Designing a minibinder against a Roseisolibacter DUF1579 protein

The target, a DUF1579 domain-containing protein or possibly one domain of it: MSTPTAATPLASLAGRWRGTSRLFTPWTTPAEHDSDTTAVVTPIGRGNFVTVAYTWSHEGKPCNGLLFIGHETKREVAHASWVDSWHQHEHPLTCVGEVDASGALSVRGSYPAPEGPPWSWRIAIETPDAATFRILMYNVTPEGEEMPAVESRYARDDA

The starting binder, with 63 residues and three helices: MTEEQKEKVRKAFERAIELSQNSKPPLWSLANELMRLLKKAKSKEDKEFLKSFIKKLTKEFYK

Co-folded model of the target and the binder:
């Protein structure tokens, strides 16, 4: 009998999910854009990594993305790499942060701003109960002010 | 707005478009700055200048 190496708590989200994704663009009218989303969470390796492969749509056009998440349990550091056919279509965002014991993720990556110091993009995963999870993304000013950018809400898709 | 400030906006927009060829988050930072400037603008000329760039940025979002 083998005992697996410590796995990220996010591995418990393994499986298929569906829900609604909301994109926040405060400079447009409407400022909120909803689309249907699906997600597949897949443990990788011995469960130290997960992928979250998801779909959404932008103005009726199909989009998809991938979060590749790792957890260095000894250092208590989480890493993520994010690609998305619209948001990060030629350049992955590399993020660092934490995963807590409940599986809640909070990581952020820096990106160059058109002017001034770099901004950050924070990606969070929340697991409010066993049947739901959320992907939340925030735009973060150099001063630390956070503004919502994405909210995806998932329920298990057991069919 | 001074001519220096207006030129800074034009250059930031050009840079935002360049950066957006690889990823979209820089569009959010420009949008935030444009909206902040618009809230503070006092003259009709300055408001129209800033609104023109918000409109251009909106077109980039729908592309």

The site combines target strands bearing Y111, W119 and W121 with loops around W27, W86 to H91, and P114. The binder lays helix 2 across the aromatic residues, flanked by helices 1 and 3. All structures and binding effects here are computed predictions, not measurements. Each trial mutates the incumbent, the best design so far.

Q: Would K24D/M35A outcompete the incumbent for the target?

A: No, it is predicted to lose badly. In binder helix 2, D24 keeps its backbone hydrogen bond to target H87 but leaves target W86. A35 loses methionine's contact with target P26 and only grazes target W27. Either shortened side chain could be responsible.

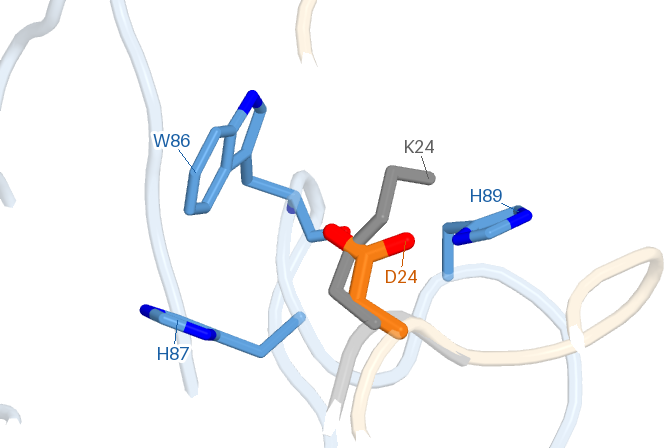
Binder K24D beside target W86, H87 and H89, with the old side chain gray, the new one orange and target residues blue. In every panel, a dashed line is a polar contact in that particular model; the discussion ignores those that don't recur across predictions.

Q: Is binding lost with S20H/K24Q?

A: Yes, predicted binding declines sharply. Binder H20, like serine, merely brushes target H89, while Q24 retains lysine's contacts with target W86 and H87. As in the previous trial, binder W28 loses its hydrogen bond to the target F24 backbone. Lysine's charge may matter, but neither trial isolates it.

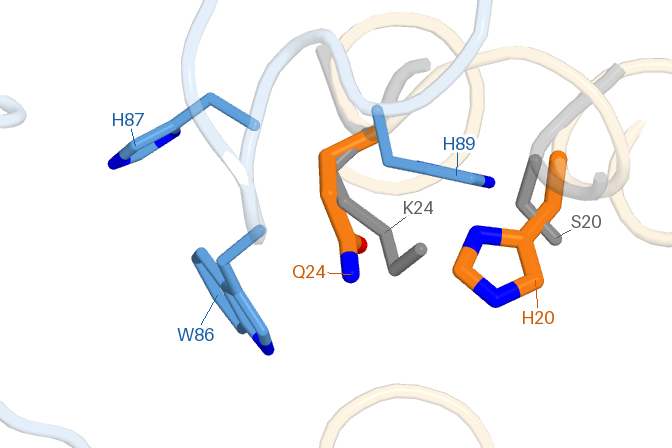
Binder S20H/K24Q with target W86, H87 and H89.

Q: Is the P26Q version a better binder than the incumbent?

A: No, it is a far poorer binder in the prediction. Both residues touch target Y111 and P114, so contacts do not explain the drop. Proline's rigid ring may help shape the start of binder helix 2.

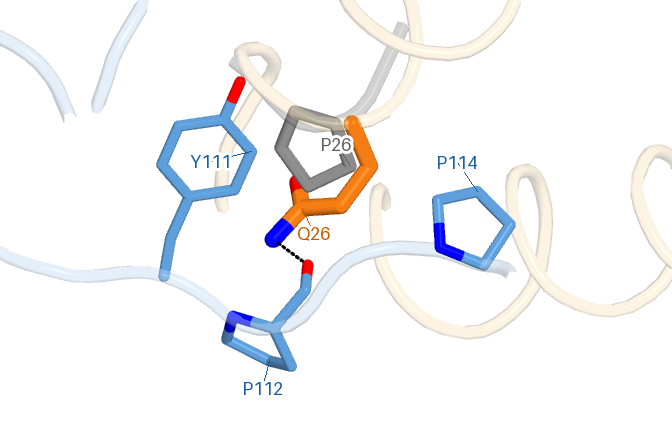
Binder P26Q with target Y111, P112 and P114.

Q: Would S29Q/L57Y outcompete the incumbent?

A: No, it is expected to fall far behind. Binder S29 in helix 2 lies against target W119, and L57 in helix 3 against target W27. Their larger replacements might crowd these tryptophans, but the variant has no reliable placement to inspect.

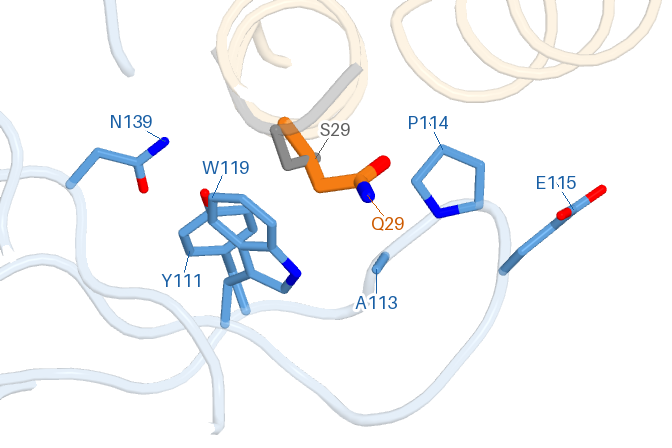
Binder S29Q with target Y111, P114 and W119.

Q: Does Q21M/W28L cost binding?

A: Yes, modelled binding declines. Binder loop residue 21 keeps its backbone hydrogen bond to target H89. In helix 2, W28 fills a pocket including target L23, W86, H87, W121 and A149, whereas leucine reaches only target W27 and W121. The underfilled pocket is the likelier cause.

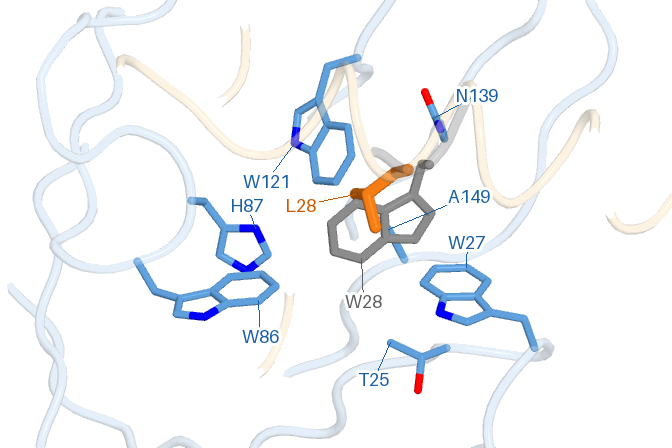
Binder W28L with target W27, W86, H87 and W121.

Q: Does A31F/F61L make a better binder than the incumbent?

A: No, it is predicted to be poorer. In binder helix 2, F31 touches only target W27, as alanine does. In helix 3, L61 retains target W27 and W86 but loses phenylalanine's wider contacts, including the backbone hydrogen bond to target H58. Losing the ring may hurt, though F31 could too.

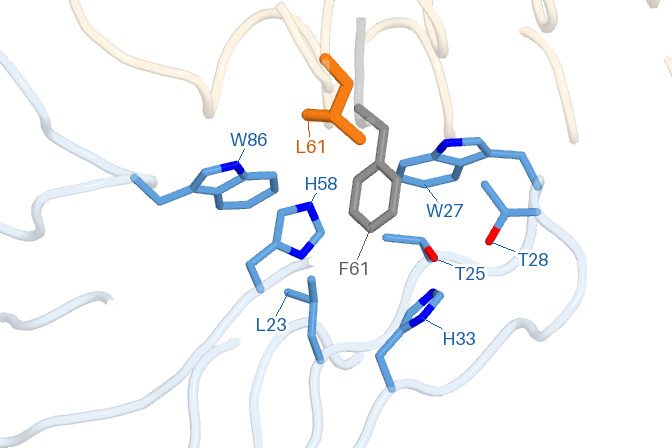
Binder F61L with target T25, W27, H58 and W86.

Q: Would Q21D/N22V outcompete the incumbent?

A: Yes, it plausibly would, by prediction, and it becomes the incumbent. Binder D21 preserves the backbone hydrogen bond to target H89. V22 keeps asparagine's backbone pairing with target E90 and H91, extends it to H89, and packs against E90 and H91. Branched valine favors an extended backbone, which may suit this pairing, though D21 could share the credit.

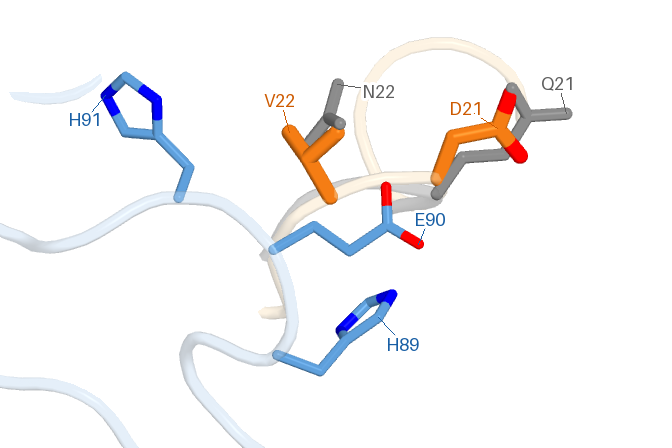
Binder Q21D/N22V with target H89, E90 and H91.

Q: Is binding lost with P26Y/S29N?

A: Yes, predicted binding falls steeply. In the incumbent, binder P26 meets target Y111 and P114, and S29 meets target Y111 and W119. The variant cannot be placed with confidence. Both positions may be short of room, which would fit their earlier glutamine replacements.

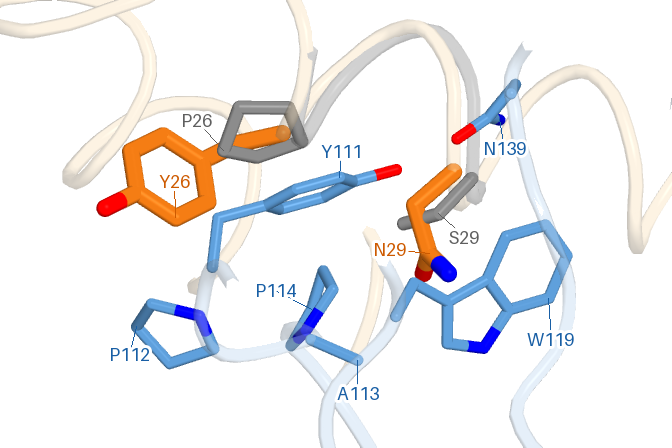
Binder P26Y/S29N with target Y111, P114 and W119.

Q: Is L19G/F61L a better binder than the incumbent?

A: No, it is computed to be much poorer. Glycine removes binder L19's packing on target P112 and may loosen helix 1. Binder L61 keeps target W86 but trades W27 for packing on T25 and H58. Either mutation could carry the penalty.

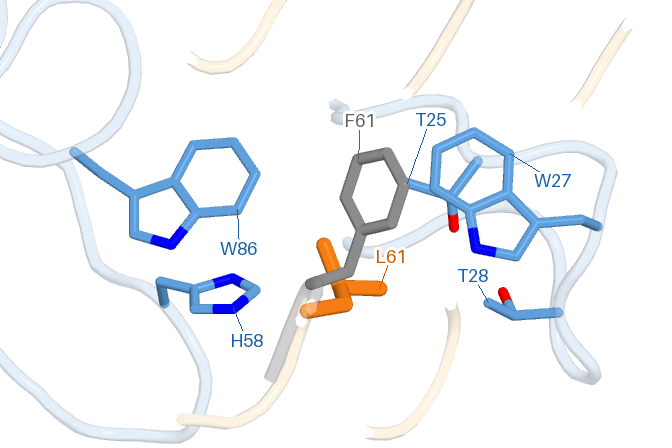
Binder F61L with target T25, W27, H58 and W86.

Q: Would P25Q outcompete the incumbent?

A: Yes, it is predicted to win, and Q25 is carried forward. Early in binder helix 2, glutamine still packs on target Y111 and W121, although proline's backbone hydrogen bond to Y111 disappears. Binder R36 gains a salt bridge to target E145, and binder W28 a backbone hydrogen bond to target N139. Removing this proline may let the helix settle more favorably.

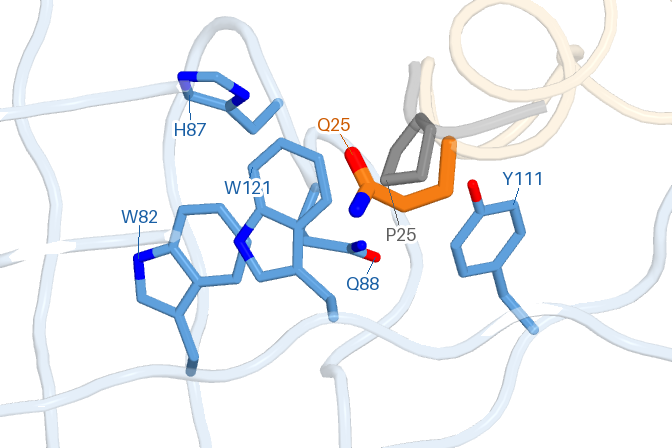
Binder P25Q with target Q88, Y111 and W121.

Q: Does binding suffer with Q25F/F61M?

A: Yes, severely, in the prediction. Binder F25 adds contacts with target W82, Q88 and L93, while M61 still touches target W27 and W86 but loses a backbone hydrogen bond to W86. Bulk at 25 or the missing ring at 61 may be responsible. More contacts need not mean a better fit.

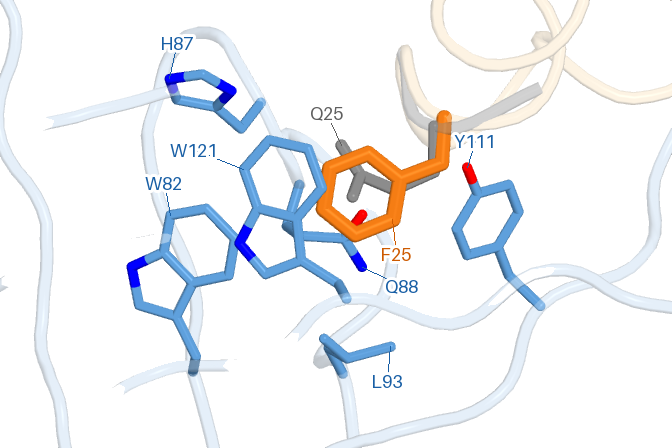
Binder Q25F with target W82, Q88, L93, Y111 and W121.

Q: Is the S29V/A31L version a better binder than the incumbent?

A: No, it is predicted to be far poorer. Binder V29 adds target A113 and P114 to serine's contacts, and L31 still touches only target W27. Binder K24 and W28 each lose a hydrogen bond, suggesting that extra bulk at either mutated position shifts helix 2.

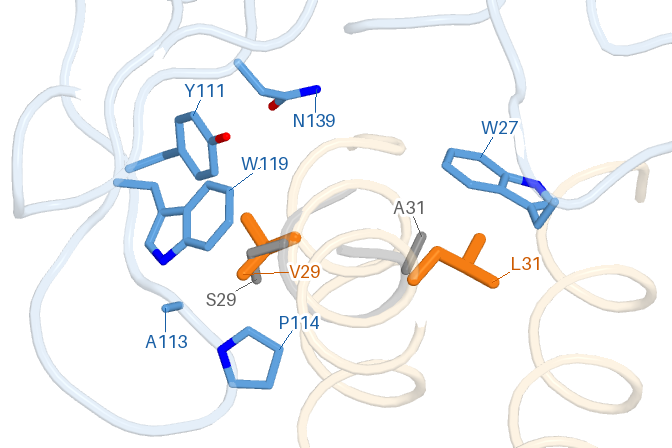
Binder S29V/A31L with target W27, Y111, A113, P114 and W119.

Q: Would I54V/F61Y outcompete the incumbent?

A: Plausibly not; they look evenly matched in the prediction, and the incumbent stays. In binder helix 3, V54 rests on target W27, which isoleucine only skims. Y61 keeps target W27 but exchanges W86 for T25. Retaining an aromatic ring may be enough, unless the mutations offset each other.

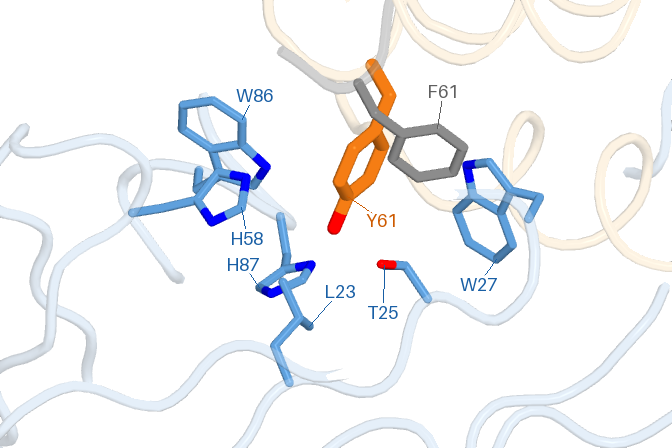
Binder F61Y with target T25, W27 and W86.

Q: Is binding lost with N32I/Y62R?

A: No, predicted binding improves, and this becomes the incumbent. In binder helix 2, I32 puts a hydrophobic side chain where asparagine meets target W119 and M147, and also reaches target N139. In helix 3, R62 gives up tyrosine's contact with target H58 but forms a salt bridge with target E59. Both suit their surroundings, so the credit cannot be divided.

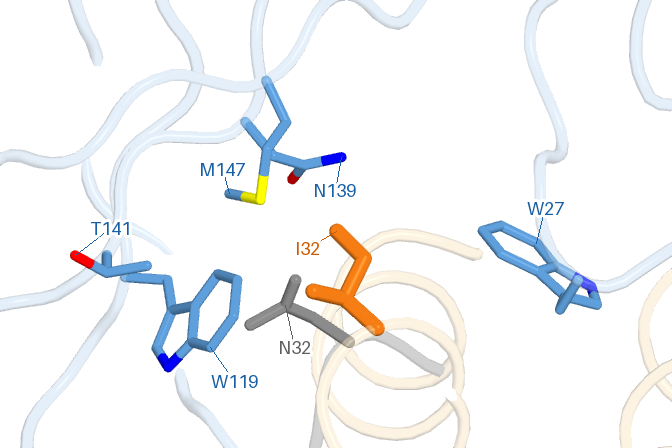
Binder N32I with target W119, N139 and M147.

Q: Is A31S a better binder than the incumbent?

A: No, their predicted binding is on par, and alanine stays. Binder S31 rests against target W27 just as alanine does, suggesting that the position tolerates a small polar side chain.

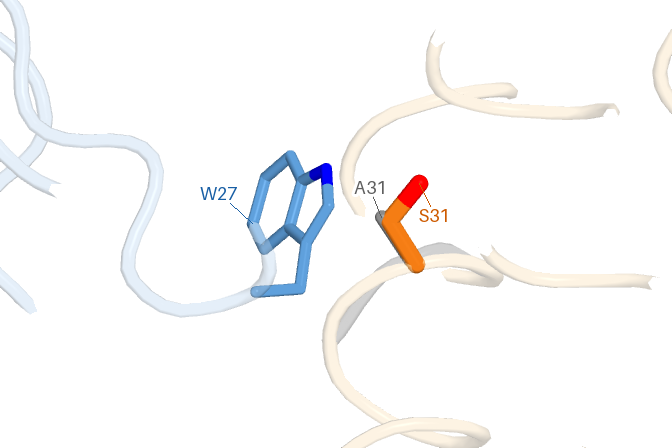
Binder A31S with target W27.

Q: Would V22Q/A31G outcompete the incumbent?

A: No, it is expected to lose. Binder Q22 retains backbone pairing with target E90 and H91 but stops packing on H91, and binder S23 loses a hydrogen bond to target Q88. G31 almost loses touch with target W27 and may destabilize binder helix 2. Either change could explain the decline.

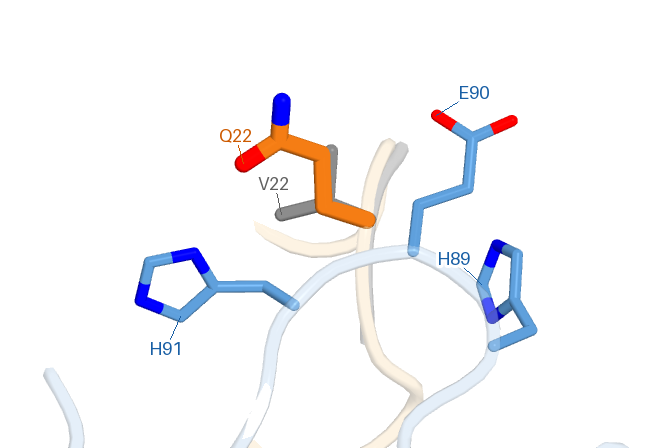
Binder V22Q with target H89, E90 and H91.

The best design carries Q21D/N22V/P25Q/N32I/Y62R. It is predicted to bind far better than the start, with a confidently modelled interface: MTEEQKEKVRKAFERAIELSDVSKQPLWSLAIELMRLLKKAKSKEDKEFLKSFIKKLTKEFRK

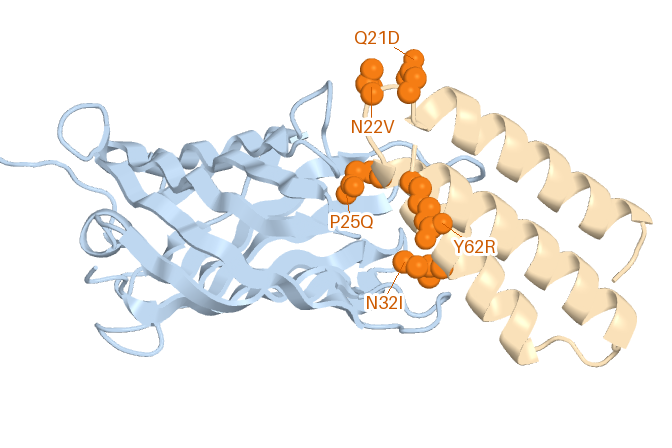
The final complex, with the target pale blue, the binder pale orange and side chains that differ from the start as orange spheres.

What does this target want? The predictions favor a binder with W28 filling the aromatic pocket, hydrophobic I32 against target W119 and M147, and an aromatic residue at 61 beside target W27. They favor binder D21 and V22 running along target H89 to H91, with K24 beside target W86 and H87. Binder K8, R36 and R62 supply positive charges opposite target E115, E145 and E59.

The clearest preferences, from single mutations, are glutamine over proline at binder position 25, proline over glutamine at 26, and either alanine or serine at 31. Paired mutations suggest more tentatively that a binder should keep L19 and M35, and avoid bulk at 29, a large residue or glycine at 31, a smaller residue at 28, and leucine or methionine at 61.